Editing a minibinder against a Burkholderiales ferredoxin

Target, the ferredoxin subunit of a non-heme iron oxygenase: MAYRPIMSSGDLPEGEPRPLTLDGQEVLLVRHEGAVYAMGNVCSHAYALLTDGWYEDGCVECPLHQAAFDVRTGRPTCGPATAPVPIFAVTERHGQIMLDLAIPAHIDT

Starting binder, 79 residues: SERRRRRRRMRRLLAQIRALLEELRRARDVERVLELKRQIKQIYYEALRTGREDPIFRAIKRLAREARRIVRRKMRRLQ

This is the structural model for those sequences.
């Protein structure tokens, strides 16, 4: 388990999802209500990048079929997607956003 | 040509979103705000399908972001 610095905290403004490719993994990063979240950037329904879609208040839409996902949990909030996207461990330290891809963080409820 | 047609379409979409954003700034009721949001979102997605690599798309994306901020503020006020 190893966190890596991926960007300055100032490079991720509130409510503006950013794409990142790290070790071949497509990641979506977003600041929502001050906290940073990291999830898979590929829609679980069809190949499309979620950062190309409409983002509003913690929910991102896939641009192809408007499947929507909650960025905190990776769970779909409306169809057609039925499977979640992975959630990755992310933290902020000393003005840096730190990401660990080794084990996806998964909130199962 | 195909490229010239795409550029013309992108310019038209940019003009449309600019006009809608001005209407949004003036909107005073929930129904109008939500209808303008719907139209702006449609323009954004049409621009994305037309050519996300086009420099004009960057401008459209910026205006859509501004529209999202305005909608959030107005919905808080009008509730």
């Amino acid at each position: 388990m190893a966190y890596r610095p991926i960007m300055s905290s100032g490079d991720l403004p509130e409510g503006e999802p950013r794409p990142l490719t790290l070790d071949g993994q497509e990641v979506l990063l977003v600041r929502h209500e001050g906290a940073v979240y990291a999830m898979g950037n590929v829609c679980s329904h069809a190949y499309a990048l979620l950062t190309d879609g409409w983002y509003e208040d913690g929910c991102v839409e896939c641009p192809l079929h408007q499947a929507a996902f909650d960025v905190r949990t990776g769970r779909p909030t409306c169809g057609p997607a039925t499977a979640p996207v992975p959630i990755f461990a992310v933290t902020e330290r000393h003005g840096q956003i730190m990401l660990d891809l080794a084990i996806p963080a998964h909130i199962d409820t | 040509s195909e490229r010239r047609r795409r550029r013309r379409r992108m310019r038209r979409l940019l003009a449309q979103i600019r006009a809608l954003l001005e209407e949004l700034r003036r909107a005073r009721d929930v129904e109008r705000v939500l209808e303008l949001k719907r139209q702006i979102k449609q323009i954004y997605y049409e621009a994305l399908r037309t050519g996300r690599e086009d420099p004009i798309f960057r401008a459209i994306k910026r205006l859509a972001r501004e529209a999202r901020r305005i909608v959030r503020r107005k919905m808080r006020r009008l509730q």

The binder's second and third helices face a patch of target strands and loops, where W54, G53 and P63 lie among the acidic E16, D52, E56, D57 and E61. All structures and outcomes here are computed, not measured. Each round edits the parent sequence, the best binder so far, and is judged against it. Edited residues belong to the binder, and the partners they touch belong to the target.

1. In helix 2, K41 lies against W54 and forms a salt bridge with E61, while Y44 also touches W54. What does K41Q+Y44F do? Result: Predicted affinity falls, and the parent stays. The variant cannot be placed reliably. Losing the charge beside E61 may matter, but so may losing the tyrosine hydroxyl.

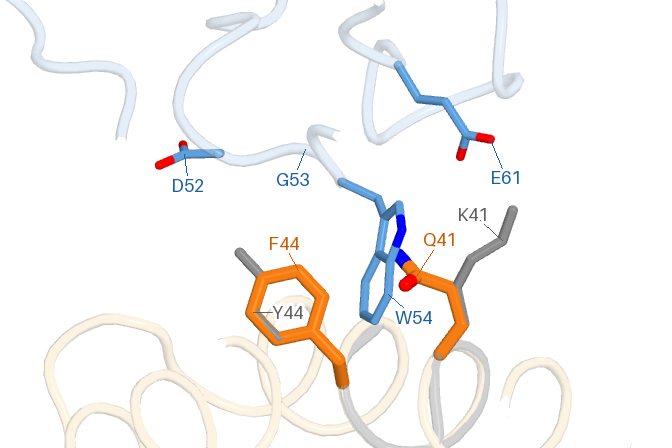
K41Q+Y44F overlaid on the parent's pose near target D52, G53, W54 and E61, with old side chains gray, new ones orange and target residues blue. Throughout, dashed lines are the polar contacts of just the one model drawn; the discussion ignores those that don't recur across predictions.

2. R68, in helix 3, rests on W54 and hydrogen-bonds to the Y55 backbone. How does K41W+R68Y fare, changing both it and E61's lysine partner? Result: Predicted affinity falls sharply, with no dependable pose, so neither edit is kept. The bulky rings may crowd W54, and both remove positive charge facing an acidic surface.

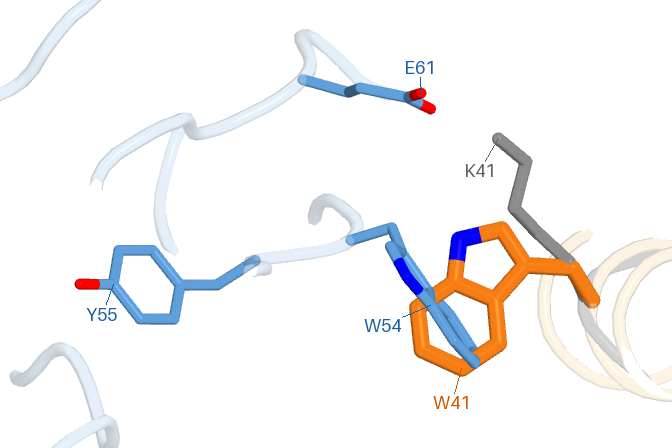
K41W overlaid on the parent's pose, with target W54, Y55 and E61.

3. Y45, in helix 2, covers G53, W54 and P63 and hydrogen-bonds to E61 and the W54 backbone. R65, in helix 3, pairs with E16. What follows from Y45N+R65T? Result: Predicted affinity holds about level, and the parent stays. N45 makes no lasting contact, while T65 still touches E16. The pose shifts, and new packing by binder K37, I40 and Y44 may offset the losses.

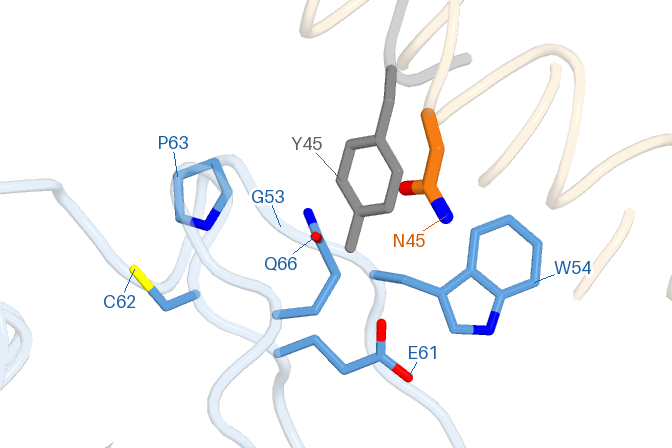
Y45N beside target G53, W54, E61 and P63.

4. What if K41R+Y45N changes both the lysine and the tyrosine that contact W54 and E61? Result: The pose becomes uncertain and predicted affinity falls, so the pair is dropped. Since Y45N was tolerated in round 3, suspicion rests on arginine's broader tip at 41, though neither edit is isolated.

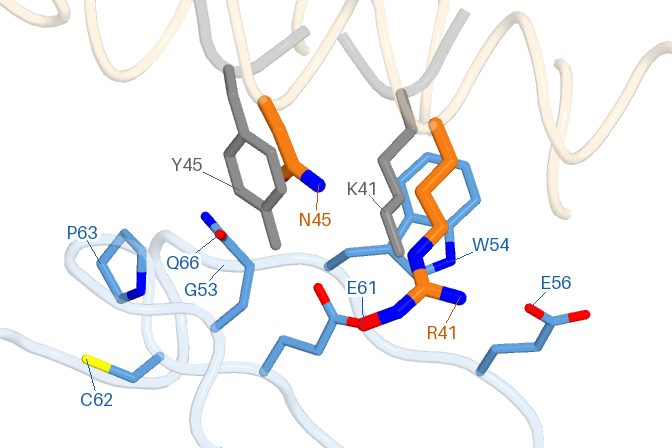
K41R+Y45N near target W54, E56, E61 and P63.

5. Y45F removes only the hydroxyl from the ring covering G53, W54 and P63. What happens? Result: Predicted affinity rises, and F45 enters the parent sequence. The ring keeps that packing but loses its hydrogen bonds. The pose shifts, bringing binder K37 against E56 and R69 into a salt bridge with E16. Without a hydroxyl to accommodate, the helix may settle better.

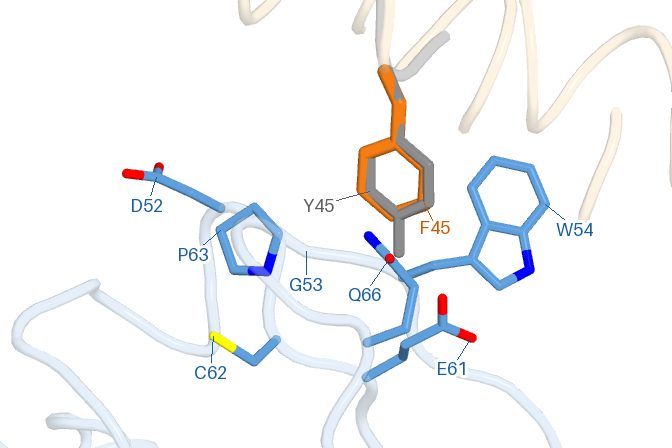
Y45F with target G53, W54, E61 and P63.

6. L34, in helix 2, has no regular partner, and R68 leans on W54. What does L34E+R68M bring? Result: Predicted affinity hardly moves, and the edits are left behind. M68 touches W54 and E56, suggesting that this position can pack without a charge. E34 sits near the like-charged E56, which could cancel any benefit.

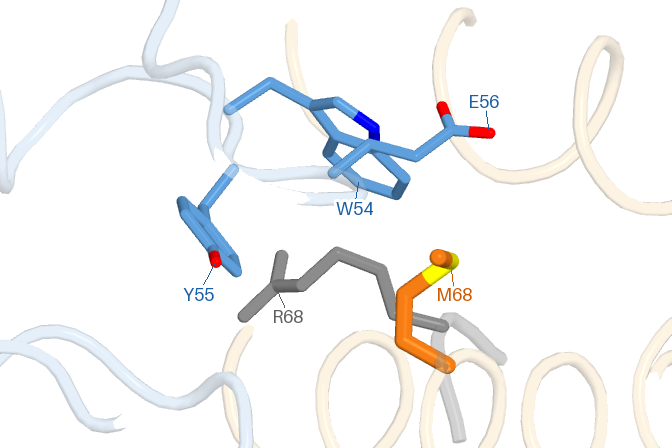
R68M beside target W54, Y55 and E56.

7. The loop residue R52 forms a salt bridge with target D52, and R65 lies against E16. How does R52Y+R65I compare? Result: Predicted affinity falls, leaving the parent unchanged. Y52 touches D52 without pairing charges, and I65 only grazes E16. Position 65 lost its arginine in round 3 without a net cost, so the broken D52 bridge is the likelier cause.

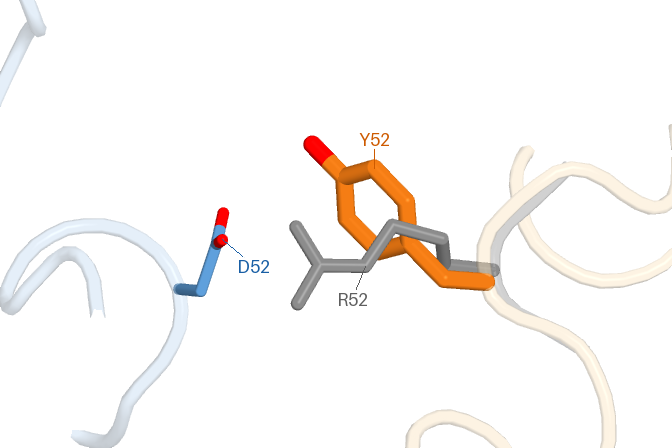
R52Y next to target D52.

8. In helix 2, I40 brushes W54 and L48 rests on P63. What comes of I40M+L48K? Result: A steep fall in predicted affinity rules the pair out, and no trustworthy pose emerges. A charged lysine plausibly suits the nonpolar proline ring poorly, although M40 may share the blame.

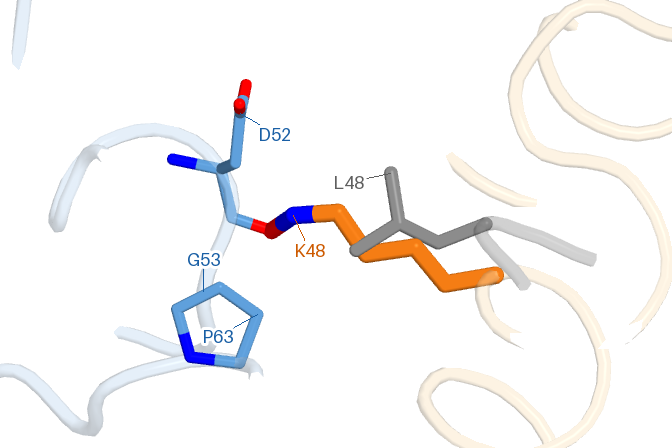
L48K near target D52, G53 and P63.

9. V71, in helix 3, just reaches E56. What is the effect of V71R? Result: Predicted affinity is essentially unchanged, so V71 stays. The arginine forms salt bridges with E56 and D57, and binder K37 and A64 gain contact with W54. Exposed ion pairs may barely repay the cost of displacing water.

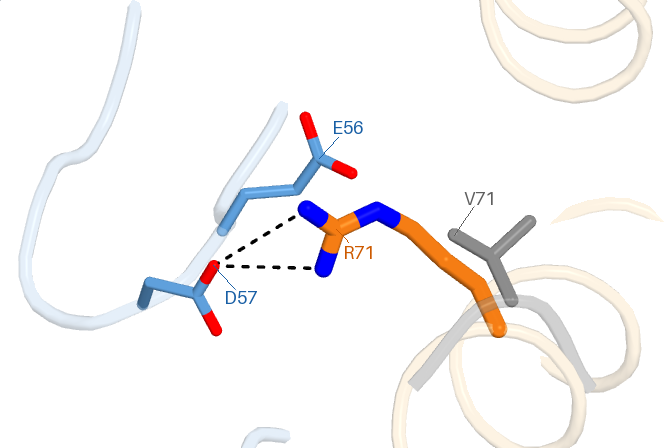
V71R with target E56 and D57.

10. K37, in helix 2, lies along E56 and forms a salt bridge with it. Does K37R change anything? Result: Predicted affinity falls, and lysine is retained. R37 keeps the bridge but loses the packing against E56, suggesting that side-chain fit matters here as well as charge.

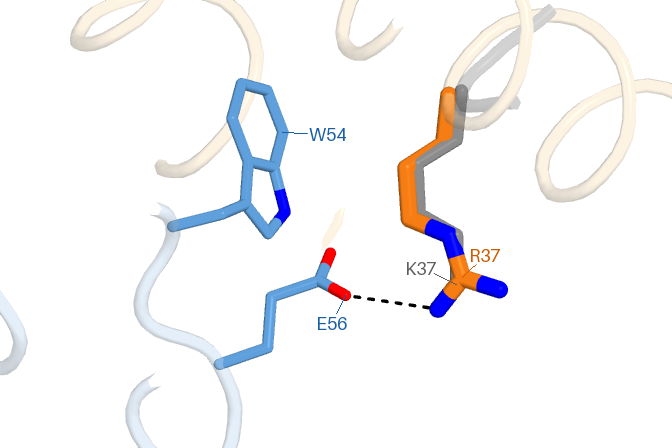
K37R beside target W54 and E56.

11. L48 touches P63, while R58, in helix 3, has no settled partner. How does L48V+R58P do? Result: Predicted affinity rises, and both edits carry forward. V48 still touches P63, and P58 stays off the target. Binder I40 gains W54, F45 gains E61, and Y44 moves from W54 to G53. The smaller valine may allow closer seating, or proline may steady the start of helix 3.

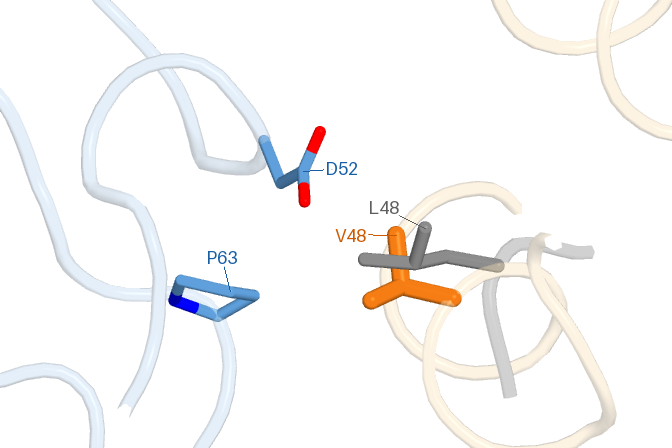
L48V with target D52 and P63.

12. Neither R6, in helix 1, nor the loop residue D29 regularly touches the target. What about R6I+D29T? Result: Both join the parent sequence, as predicted affinity rises. The new residues also stay clear of the target. Binder K61 gains a hydrogen bond to the T51 backbone, but the contacts do not explain how these edits help.

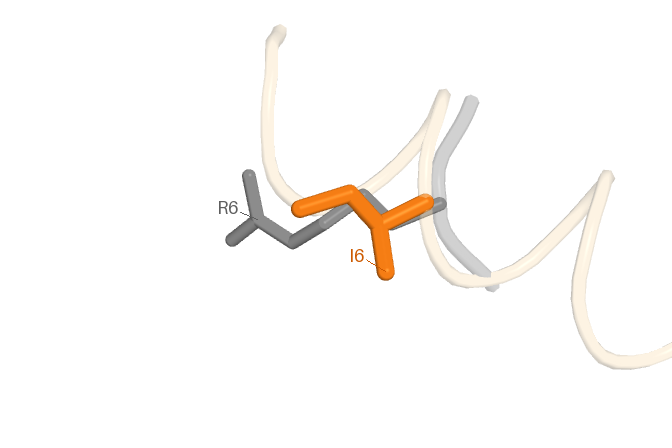
R6I, with no target residue close enough to draw.

13. I43, in helix 2, has no lasting target contact, and R68 rests on W54. Where does I43L+R68E lead? Result: Predicted affinity rises, and both are adopted. L43 stays off the target, while E68 touches W54 and hydrogen-bonds to the Y55 backbone. Binder A67 meets W54, and R65 and R72 bond to the backbones of G53 and G15. Helix 3 seems better seated, though either edit could be responsible.

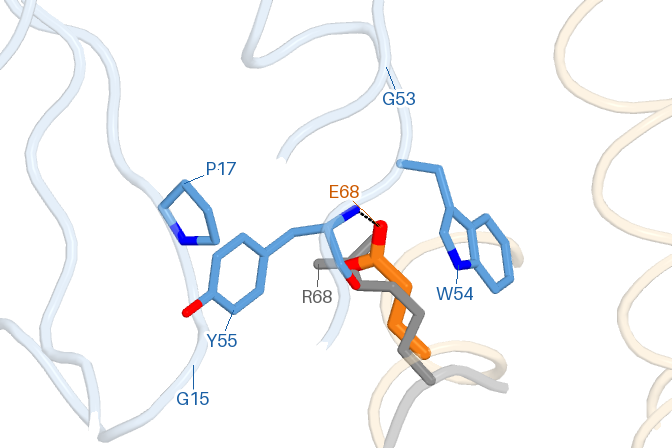
R68E near target G53, W54 and Y55.

14. K37 now touches W54 as well as pairing with E56, and R52 pairs with target D52. What does K37M+R52Q yield? Result: Predicted affinity falls a long way, and the parent stands. No pose is reliable. The neutral replacements cannot form either salt bridge, a likely cause, though their shares are unknown.

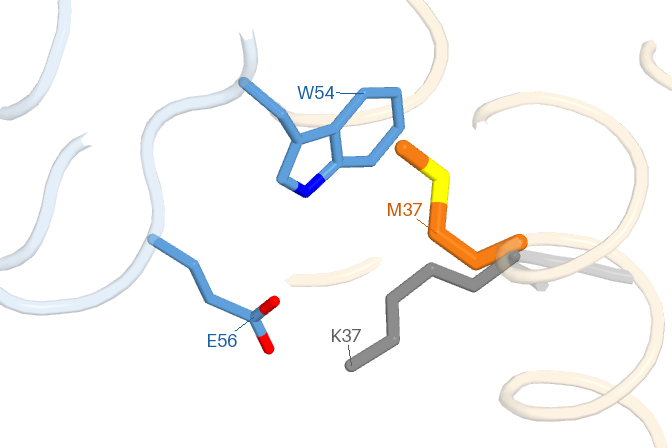
K37M overlaid on the parent's pose, with target W54 and E56.

15. F45 sits against G53, W54, E61, P63 and Q66. How is F45D received? Result: The edit is rejected after a large fall in predicted affinity, with no credible pose. Aspartate removes the ring and, unlike the neutral asparagine of round 3, probably puts a repelling charge beside E61.

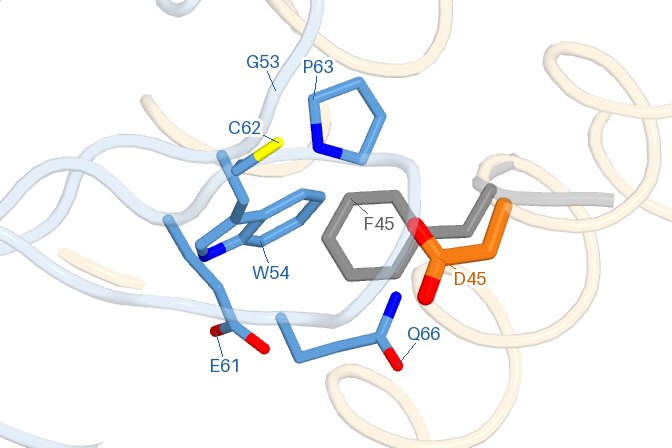
F45D overlaid on the parent's pose, near target W54, E61 and P63.

16. F45 occupies that same patch, and F57, in helix 3, skims D52. What happens with F45K+F57K? Result: Predicted affinity falls heavily, and both phenylalanines stay. K45 forms a salt bridge with E61 and K57 with D52, but the ring's packing disappears. Binder R52 loses its bridge, and K37 and A67 leave W54. The new charge pairs apparently cannot make up for these losses.

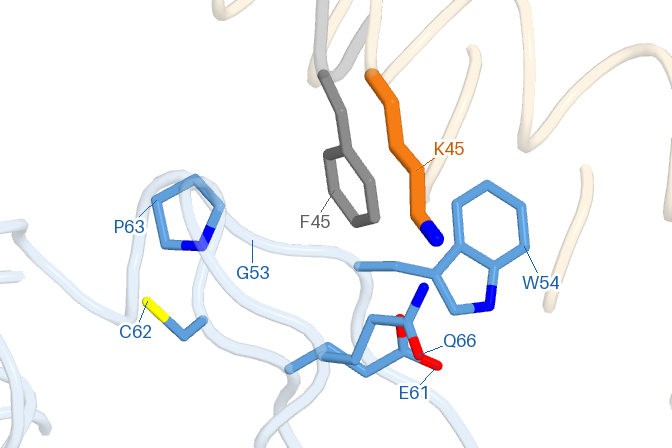
F45K among target G53, W54, E61 and P63.

The best design comes from round 13 and carries R6I+D29T+I43L+Y45F+L48V+R58P+R68E. It has a confidently modelled interface and far higher predicted affinity than the start.

Final binder: SERRRIRRRMRRLLAQIRALLEELRRARTVERVLELKRQIKQLYFEAVRTGREDPIFPAIKRLAREAERIVRRKMRRLQ

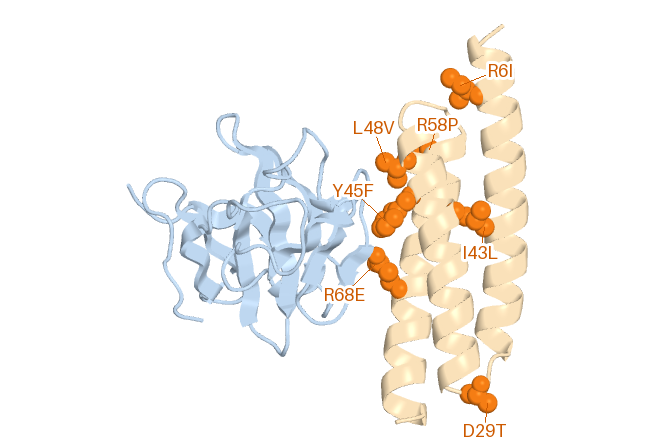
The final complex, with the target pale blue, the binder pale orange and side chains that differ from the start as orange spheres.

The predictions favor a binder that covers the target's G53, W54 and P63 with nonpolar packing. Phenylalanine at binder position 45 has the clearest support, with a small hydrophobic residue at 48 against P63, and I40 and A67 against W54. Around this patch, they favor K37 for E56, K41 for E61 and R52 for D52, although the evidence for the latter two comes from paired edits. Helix 3 adds hydrogen bonds to the target backbone through K61, R65, E68 and R72, and position 68 need not be positive.

The predictions argue against either charge at 45, arginine at 37 and, less certainly, lysine at 48 or replacing K41 or R52. Acidic as this target is, extra salt bridges alone do not raise predicted affinity in these rounds.